# Designing a minibinder against an anti-anti-sigma factor

The target is an anti-anti-sigma factor from Pseudonocardiaceae.

Target sequence: MSKVADPHEDPTTIDPRPVPATDVLNLRGAGDLTDTHAAKEIVAPAYAADPATALVLDLTTVTYLTMEAVIPFVTLARRCAARGTSLRVLASEPVRRKLTSLGLHSAFALKQPRAES

Starting binder: NDAAREEAYLEWLKRFFRPELLRFRARMRRDARIANDPEDRANFREFKRFYRRLRRRLQEARGGGGEEEEELEDDD

All structures and binding effects described here are computed predictions, and none is an experimental measurement.

## The contact faces of helices 1 and 3

Problem: Each variant is built on and compared with the reference, the best design so far, which is initially the starting binder. What does Phe24Thr+Asn43Leu+Glu46Trp do?

Solution: It is predicted to destabilize the complex greatly and is not kept. In the reference, binder Phe24 in helix 1 rests against target Ser101, and Asn43 in helix 3 against target Lys98. Binder Glu46 forms a salt bridge with that lysine and a hydrogen bond to the backbone of target Met67. Tryptophan cannot replace this carboxylate, but the variant has no reliable binding pose, and no substitution can be blamed individually.

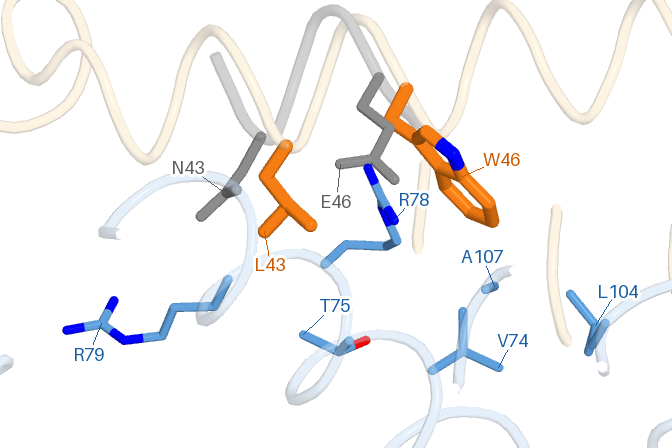
Glu46Trp and Asn43Leu, with the old binder overlaid on the new pose, showing old side chains in gray, new ones in orange and target residues including Val74, Arg78 and Leu104 in blue. The close-ups each come from a single predicted structure, whose polar contacts are dashed; the description keeps to bonds found in a majority of the models.

Problem: How does Trp12His, in helix 1, affect the complex?

Solution: The prediction is destabilization, so tryptophan stays. Binder Trp12 lies against target Val74 and Arg78, whereas histidine only grazes the arginine. The smaller, more polar ring probably covers this patch less well.

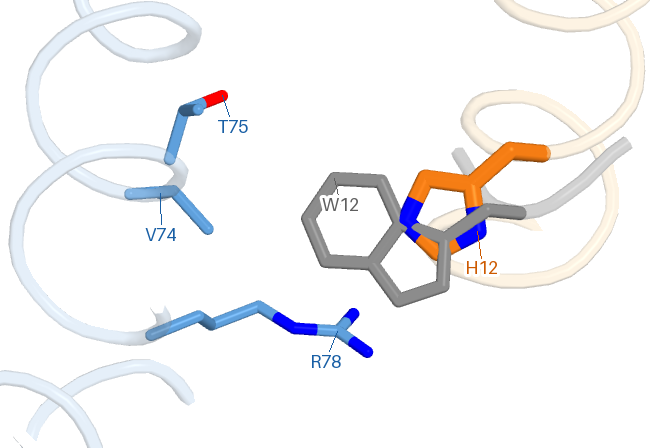
Trp12His beside target Val74, Thr75 and Arg78.

Problem: What follows when Phe17Val+Phe24Leu replaces aromatic side chains in helix 1 with aliphatic ones?

Solution: Strong destabilization is predicted, and the reference stands. There, binder Phe17 contacts target Met67 and binder Phe24 contacts target Ser101. The variant cannot be placed with confidence. Both replacements are nonpolar, which suggests that size or shape also matters at one or both positions.

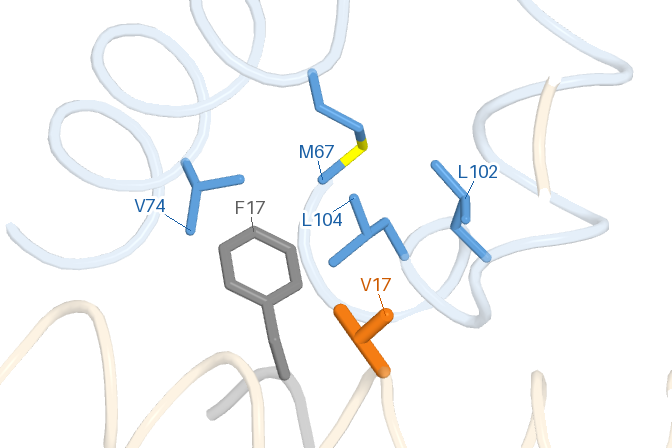
Phe17Val with target Met67, Val74, Leu102 and Leu104.

Problem: How does Tyr9His+Leu13Ile+Phe47Met, spanning helices 1 and 3, fare?

Solution: It is predicted to destabilize the complex and is dropped. Binder His9 settles against target Thr75, which tyrosine only brushes, and Ile13 retains the contact with target Ile71. Binder Phe47 reaches target Met67 and Leu102, but methionine keeps only the leucine. That lost packing is a plausible cause, though it is not tested alone.

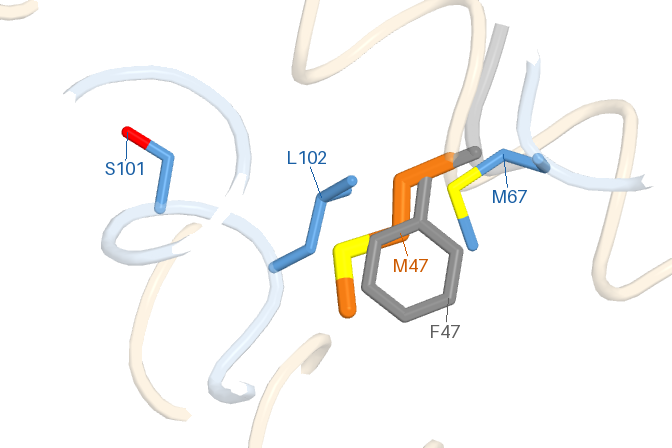
Phe47Met near target Met67, Ser101 and Leu102.

Problem: What is the effect of Leu13Tyr+Glu39Gln+Phe50Gln, on the same helices?

Solution: The modelled complex is far less stable, leaving the reference unchanged. In the reference, binder Leu13 and Phe50 meet target Ile71, with Phe50 also covering target Met67, while binder Glu39 pairs with target Arg97. The variant has no dependable pose. Added polarity at a hydrophobic patch and the loss of a complementary charge could both contribute.

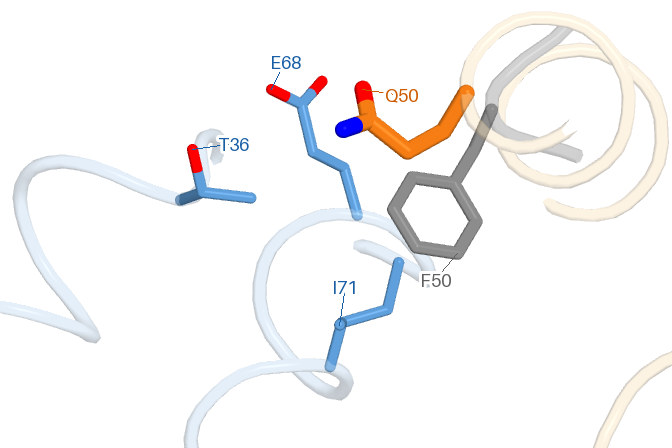
Phe50Gln with target Thr36, Glu68 and Ile71, the old binder overlaid on the new pose.

Problem: What happens when Glu20Ser+Asp40Tyr+Glu46Met removes acidic groups from helices 1 and 3?

Solution: This is predicted to destabilize the complex severely and is discarded. Beforehand, binder Glu20 lies against target Leu102 and Gly103, and binder Asp40 skims target Arg97 and Ser101. Afterward, the binding pose is uncertain. Like tryptophan earlier, Met46 cannot form the salt bridge to target Lys98, hinting that binder Glu46 matters, although neither variant isolates it.

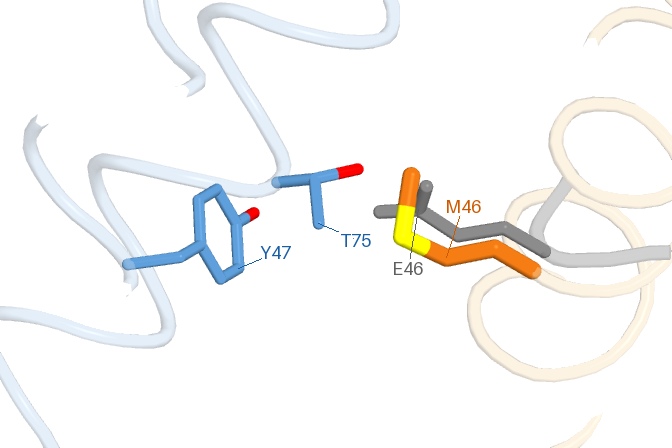
Glu46Met with target Tyr47 and Thr75, the old binder overlaid on the new pose.

## The middle of helix 1

Problem: What does Phe17Ile do by itself?

Solution: It is predicted to destabilize the complex sharply, so phenylalanine remains. Binder Phe17 leans on target Met67, while the isoleucine variant yields no trustworthy pose. Isoleucine is shorter and branches close to the backbone, so it probably cannot fill the space that the ring occupies.

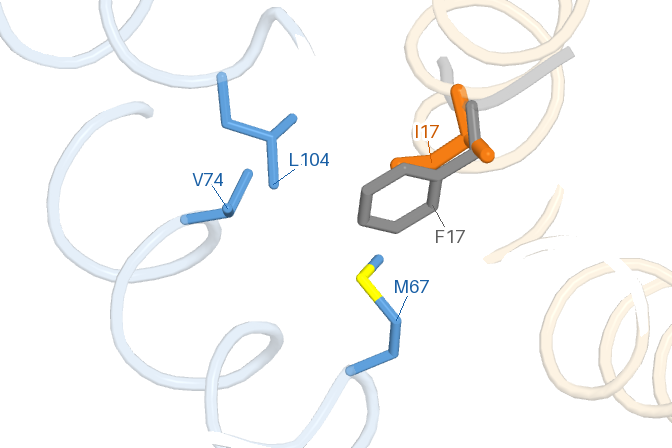
Phe17Ile with target Met67, Val74 and Leu104.

Problem: About one helical turn along, how does Glu20Gln fare?

Solution: It is predicted to stabilize the complex, and this variant becomes the reference. Binder Glu20 sits against target Leu102 and Gly103, whereas glutamine hardly reaches them, so the contacts do not explain the gain. One possibility is that a neutral amide is easier than a carboxylate to draw out of water beside this uncharged surface.

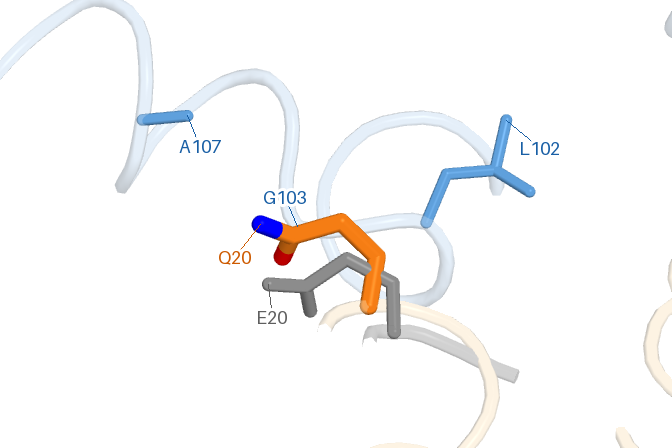
Glu20Gln beside target Leu102, Gly103 and Ala107.

Problem: With Gln20 now in the binder, what does Phe17Ile do?

Solution: A large destabilization is again predicted, and the substitution is rejected. Binder Phe17 spans target Met67 and Val74 in this reference, but isoleucine makes only a glancing contact with the methionine. The same result in both backgrounds supports a need for the ring's reach.

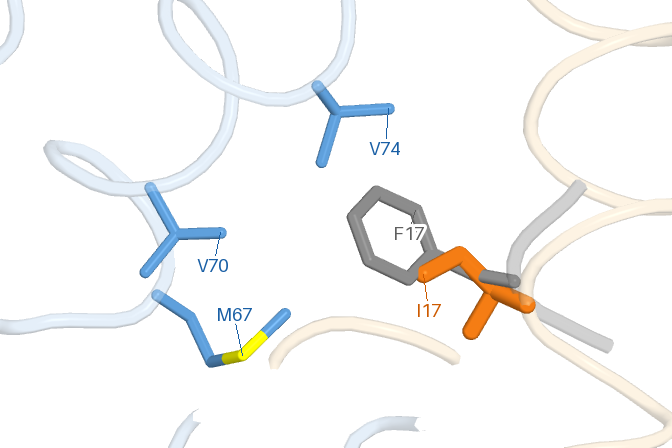
Phe17Ile with target Met67, Val70 and Val74.

Problem: How does the complex respond to Trp12Phe+Gln20Tyr+Ile34Val, in helices 1 and 2?

Solution: It is predicted to be stabilized, and all three substitutions enter the reference. Binder Tyr20 lies across target Gly103, Leu104 and Ala107, replacing glutamine's faint contacts. Binder Phe12 keeps target Arg78 but gives up Val74, and position 34 has no lasting contact before or after.

Elsewhere, binder Asp40 and Asn43 gain hydrogen bonds to target Ser101, while binder Phe16 leaves target Leu104 and Ala107. The broad tyrosine ring plausibly suits this surface of small and nonpolar residues, but its contribution cannot be separated from the others.

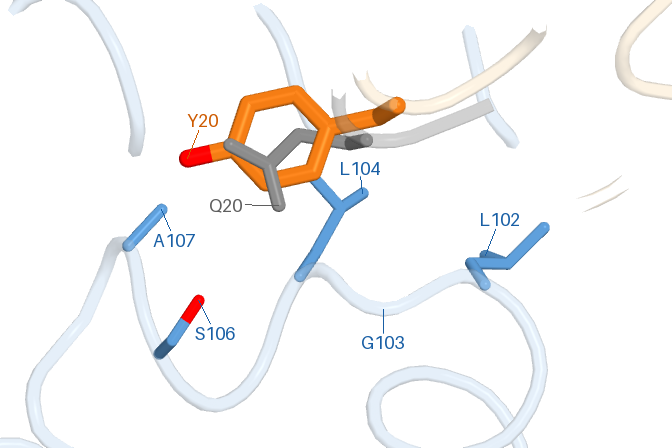
Gln20Tyr with target residues including Gly103, Leu104 and Ala107.

Problem: What comes of Leu13Gln+Phe17Leu+Phe24Tyr, along one face of helix 1?

Solution: The combination is predicted to destabilize the complex and is set aside. Binder Gln13 still meets target Ile71, and Tyr24 still meets target Ser101 and Leu102. Binder Leu17 keeps target Met67 but trades Val70 and Leu104 for Ile71, and the hydrogen bond from binder Asn43 to target Ser101 disappears. Losing the ring at position 17 may again be costly, as may the added polarity at position 13.

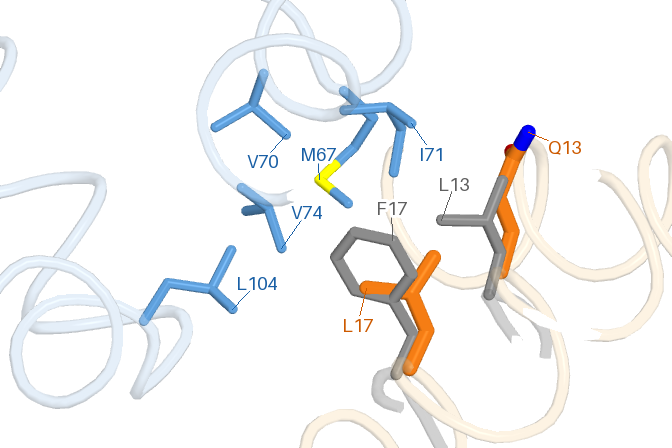
Phe17Leu and Leu13Gln with target residues including Met67, Val70, Ile71 and Leu104.

## The interface edge and the binder's tail

Problem: What does Glu71Asp do in the binder's acidic tail?

Solution: Predicted stability is essentially unchanged, and the reference is retained. Neither side chain at this loop position stays in touch with the target. Binder Phe16 regains contact with target Leu104, without evident benefit.

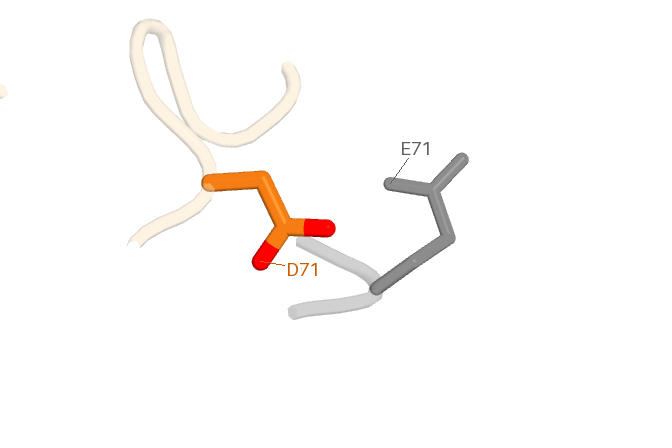
Glu71Asp, with the old binder overlaid on the new pose and no target residue close enough to draw.

Problem: How does Glu73Asp, farther along the tail, compare with the reference?

Solution: It is predicted to leave the complex about as stable and is not adopted. The side chain shortens but keeps its charge, and neither version engages the target consistently.

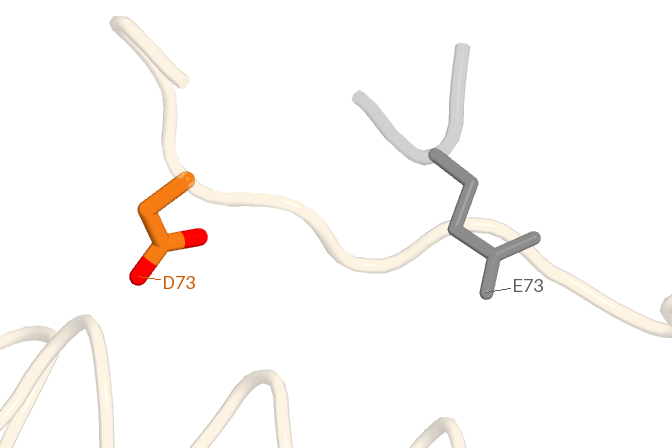
Glu73Asp, with the old binder overlaid on the new pose and no target residue nearby.

Problem: What results from Tyr9Arg+Leu72Ile, in helix 1 and the tail?

Solution: The pair is predicted to stabilize the complex and is carried forward. Binder Tyr9 lightly touches target Ile71 and Thr75, and arginine brushes only the isoleucine. Binder position 72 has no persistent contact in either design.

The new interactions lie elsewhere: binder Phe12 reaches target Val74, and binder Arg57 forms a salt bridge with target Glu68. A subtle adjustment of the helices may explain the gain, but neither substitution can be credited alone.

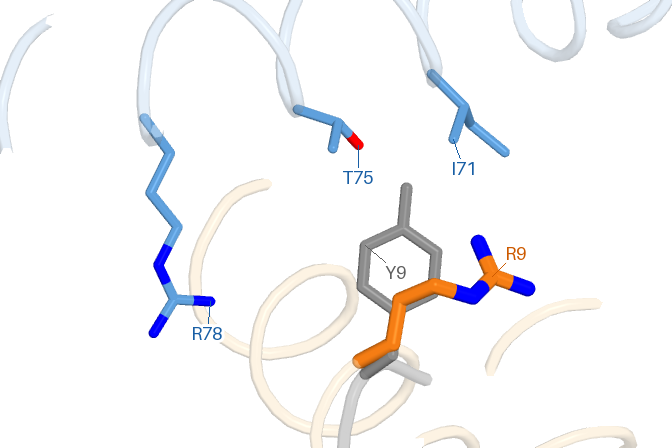
Tyr9Arg near target Ile71, Thr75 and Arg78.

## Backbone contacts, aromatic packing and the periphery

Problem: What is the effect of Arg27Pro in helix 1?

Solution: It is predicted to destabilize the complex greatly, so arginine stays. Binder Arg27 donates a hydrogen bond to the backbone of target Ser101, while proline holds no contact. The pose shifts: binder Tyr20 slides from target Gly103 and Leu104 to Ser101 and Leu102, and binder Phe17 loses target Val70. Both the missing bond and proline's tendency to disrupt helices are likely factors.

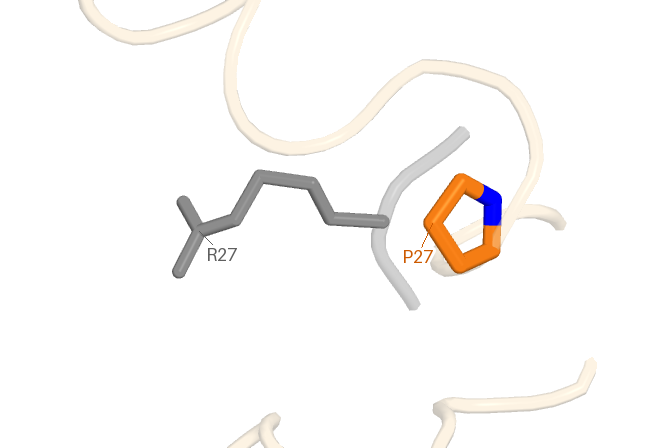
Arg27Pro, with the old binder overlaid on the new pose and no target residue close enough to draw.

Problem: How does Phe12Trp+Arg15Asn+Tyr20Arg, all in helix 1, fare?

Solution: The modelled stability is about the same, and the reference holds. Either ring at binder position 12 covers target Val74 and Arg78, and position 15 has no regular partner. Binder Arg20 gives up target Leu104 but stays against Gly103 and hydrogen bonds to its backbone.

Binder Phe16 picks up target Leu104, while binder Phe17 loses target Val70 and Leu104, and binder Asp40 loses its bond to target Ser101. These gains and losses may roughly cancel.

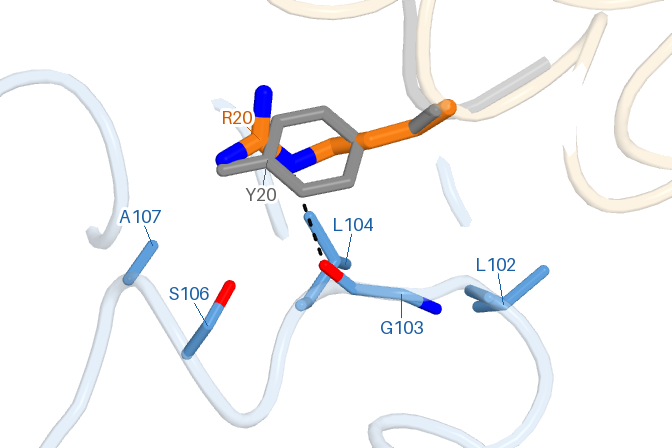
Tyr20Arg with target residues including Leu102, Gly103 and Leu104.

Problem: What happens when Phe50Trp enlarges a ring in helix 3?

Solution: Strong destabilization is predicted, and phenylalanine is kept. Both rings contact target Met67, Glu68 and Ile71. However, binder Phe12 loses target Val74, binder Asn43 loses its hydrogen bond to target Ser101, and binder Arg57 loses its salt bridge with target Glu68. The bulkier indole may act as a wedge, keeping its own neighbours while loosening the fit elsewhere.

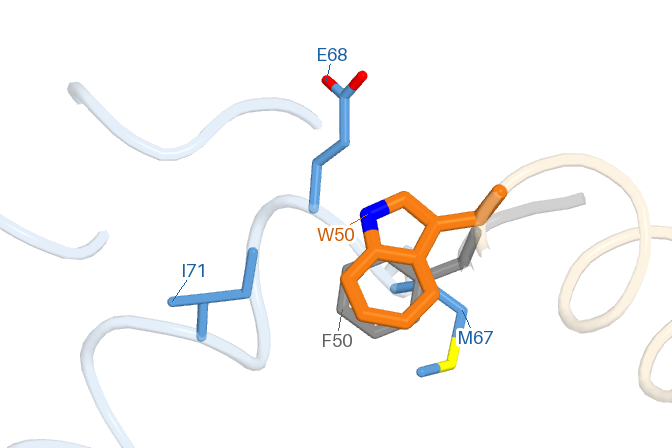
Phe50Trp with target Met67, Glu68 and Ile71.

Problem: What does Phe17His+Arg27Ile do in helix 1?

Solution: It is predicted to destabilize the complex severely and is not retained. In the reference, binder Phe17 nestles among target Met67, Val70 and Leu104, and binder Arg27 bonds to the backbone of target Ser101. The variant's placement is unreliable. Histidine probably suits the hydrophobic site poorly, and isoleucine's side chain cannot donate a hydrogen bond, but their separate effects are unknown.

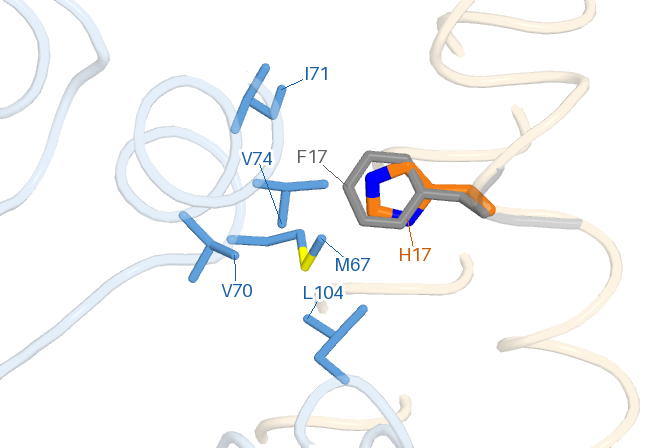
Phe17His with target residues including Met67, Val70 and Leu104.

Problem: How does Glu73Asp fare now that the binder carries Arg9 and Ile72?

Solution: No appreciable change in stability is predicted, and the reference stays. As before, neither acidic side chain at this tail position makes a sustained contact with the target.

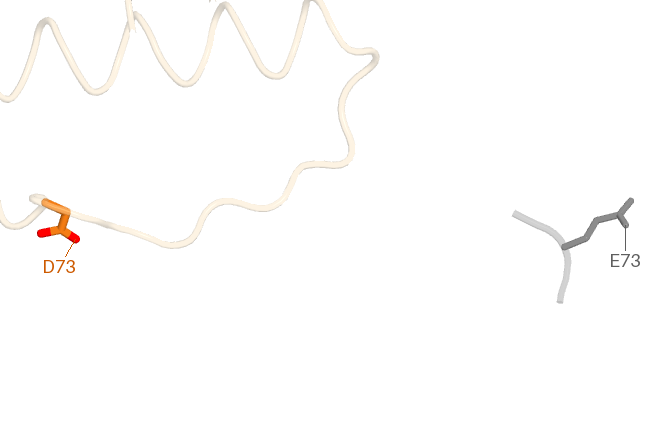
Glu73Asp, with the old binder overlaid on the new pose and no target residue within drawing range.

## The whole interface

The best design overall carries Tyr9Arg+Trp12Phe+Glu20Tyr+Ile34Val+Leu72Ile relative to the start. Together these substitutions are predicted to stabilize the complex greatly, and the interface is modelled with confidence.

Final binder: NDAAREEARLEFLKRFFRPYLLRFRARMRRDARVANDPEDRANFREFKRFYRRLRRRLQEARGGGGEEEEEIEDDD

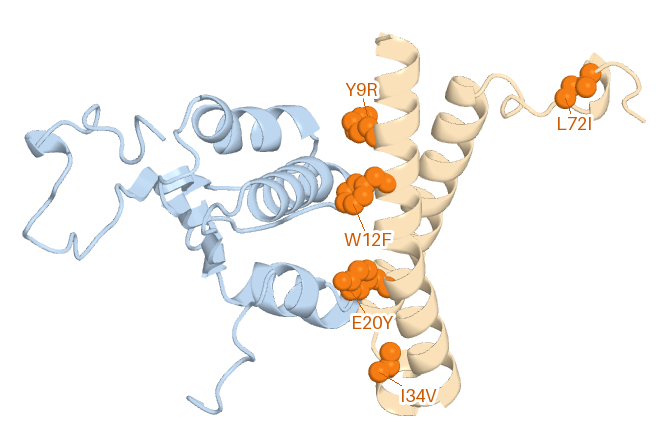
The final complex, with the target in pale blue, the binder in pale orange and side chains that differ from the start as orange spheres.

The predictions favor a hydrophobic binder face, made of Leu13, Phe16, Phe17, Phe24, Phe47 and Phe50, over target Met67, Val70, Ile71, Val74, Leu102 and Leu104. Single substitutions give the clearest support for phenylalanine at positions 17 and 50. Binder position 12 accepts phenylalanine or tryptophan against target Val74 and Arg78. At position 20, near target Gly103, glutamine is preferred to glutamate, and tyrosine and arginine both appear in designs with still better predicted stability.

Around this core, the favored design pairs binder Glu39 with target Arg97, binder Glu46 with target Lys98, and binder Arg53 and Arg57 with target Glu68. Binder Arg27, Asp40 and Asn43 hydrogen bond to target Ser101, and binder Glu46 to the backbone of target Met67. Most of these polar interactions are not tested individually.

Swapping glutamate for aspartate in the tail makes little predicted difference. The predictions argue against histidine at binder position 12, smaller or more polar side chains at 17, proline at 27, tryptophan at 50, and combinations that remove the acids facing target Arg97 and Lys98.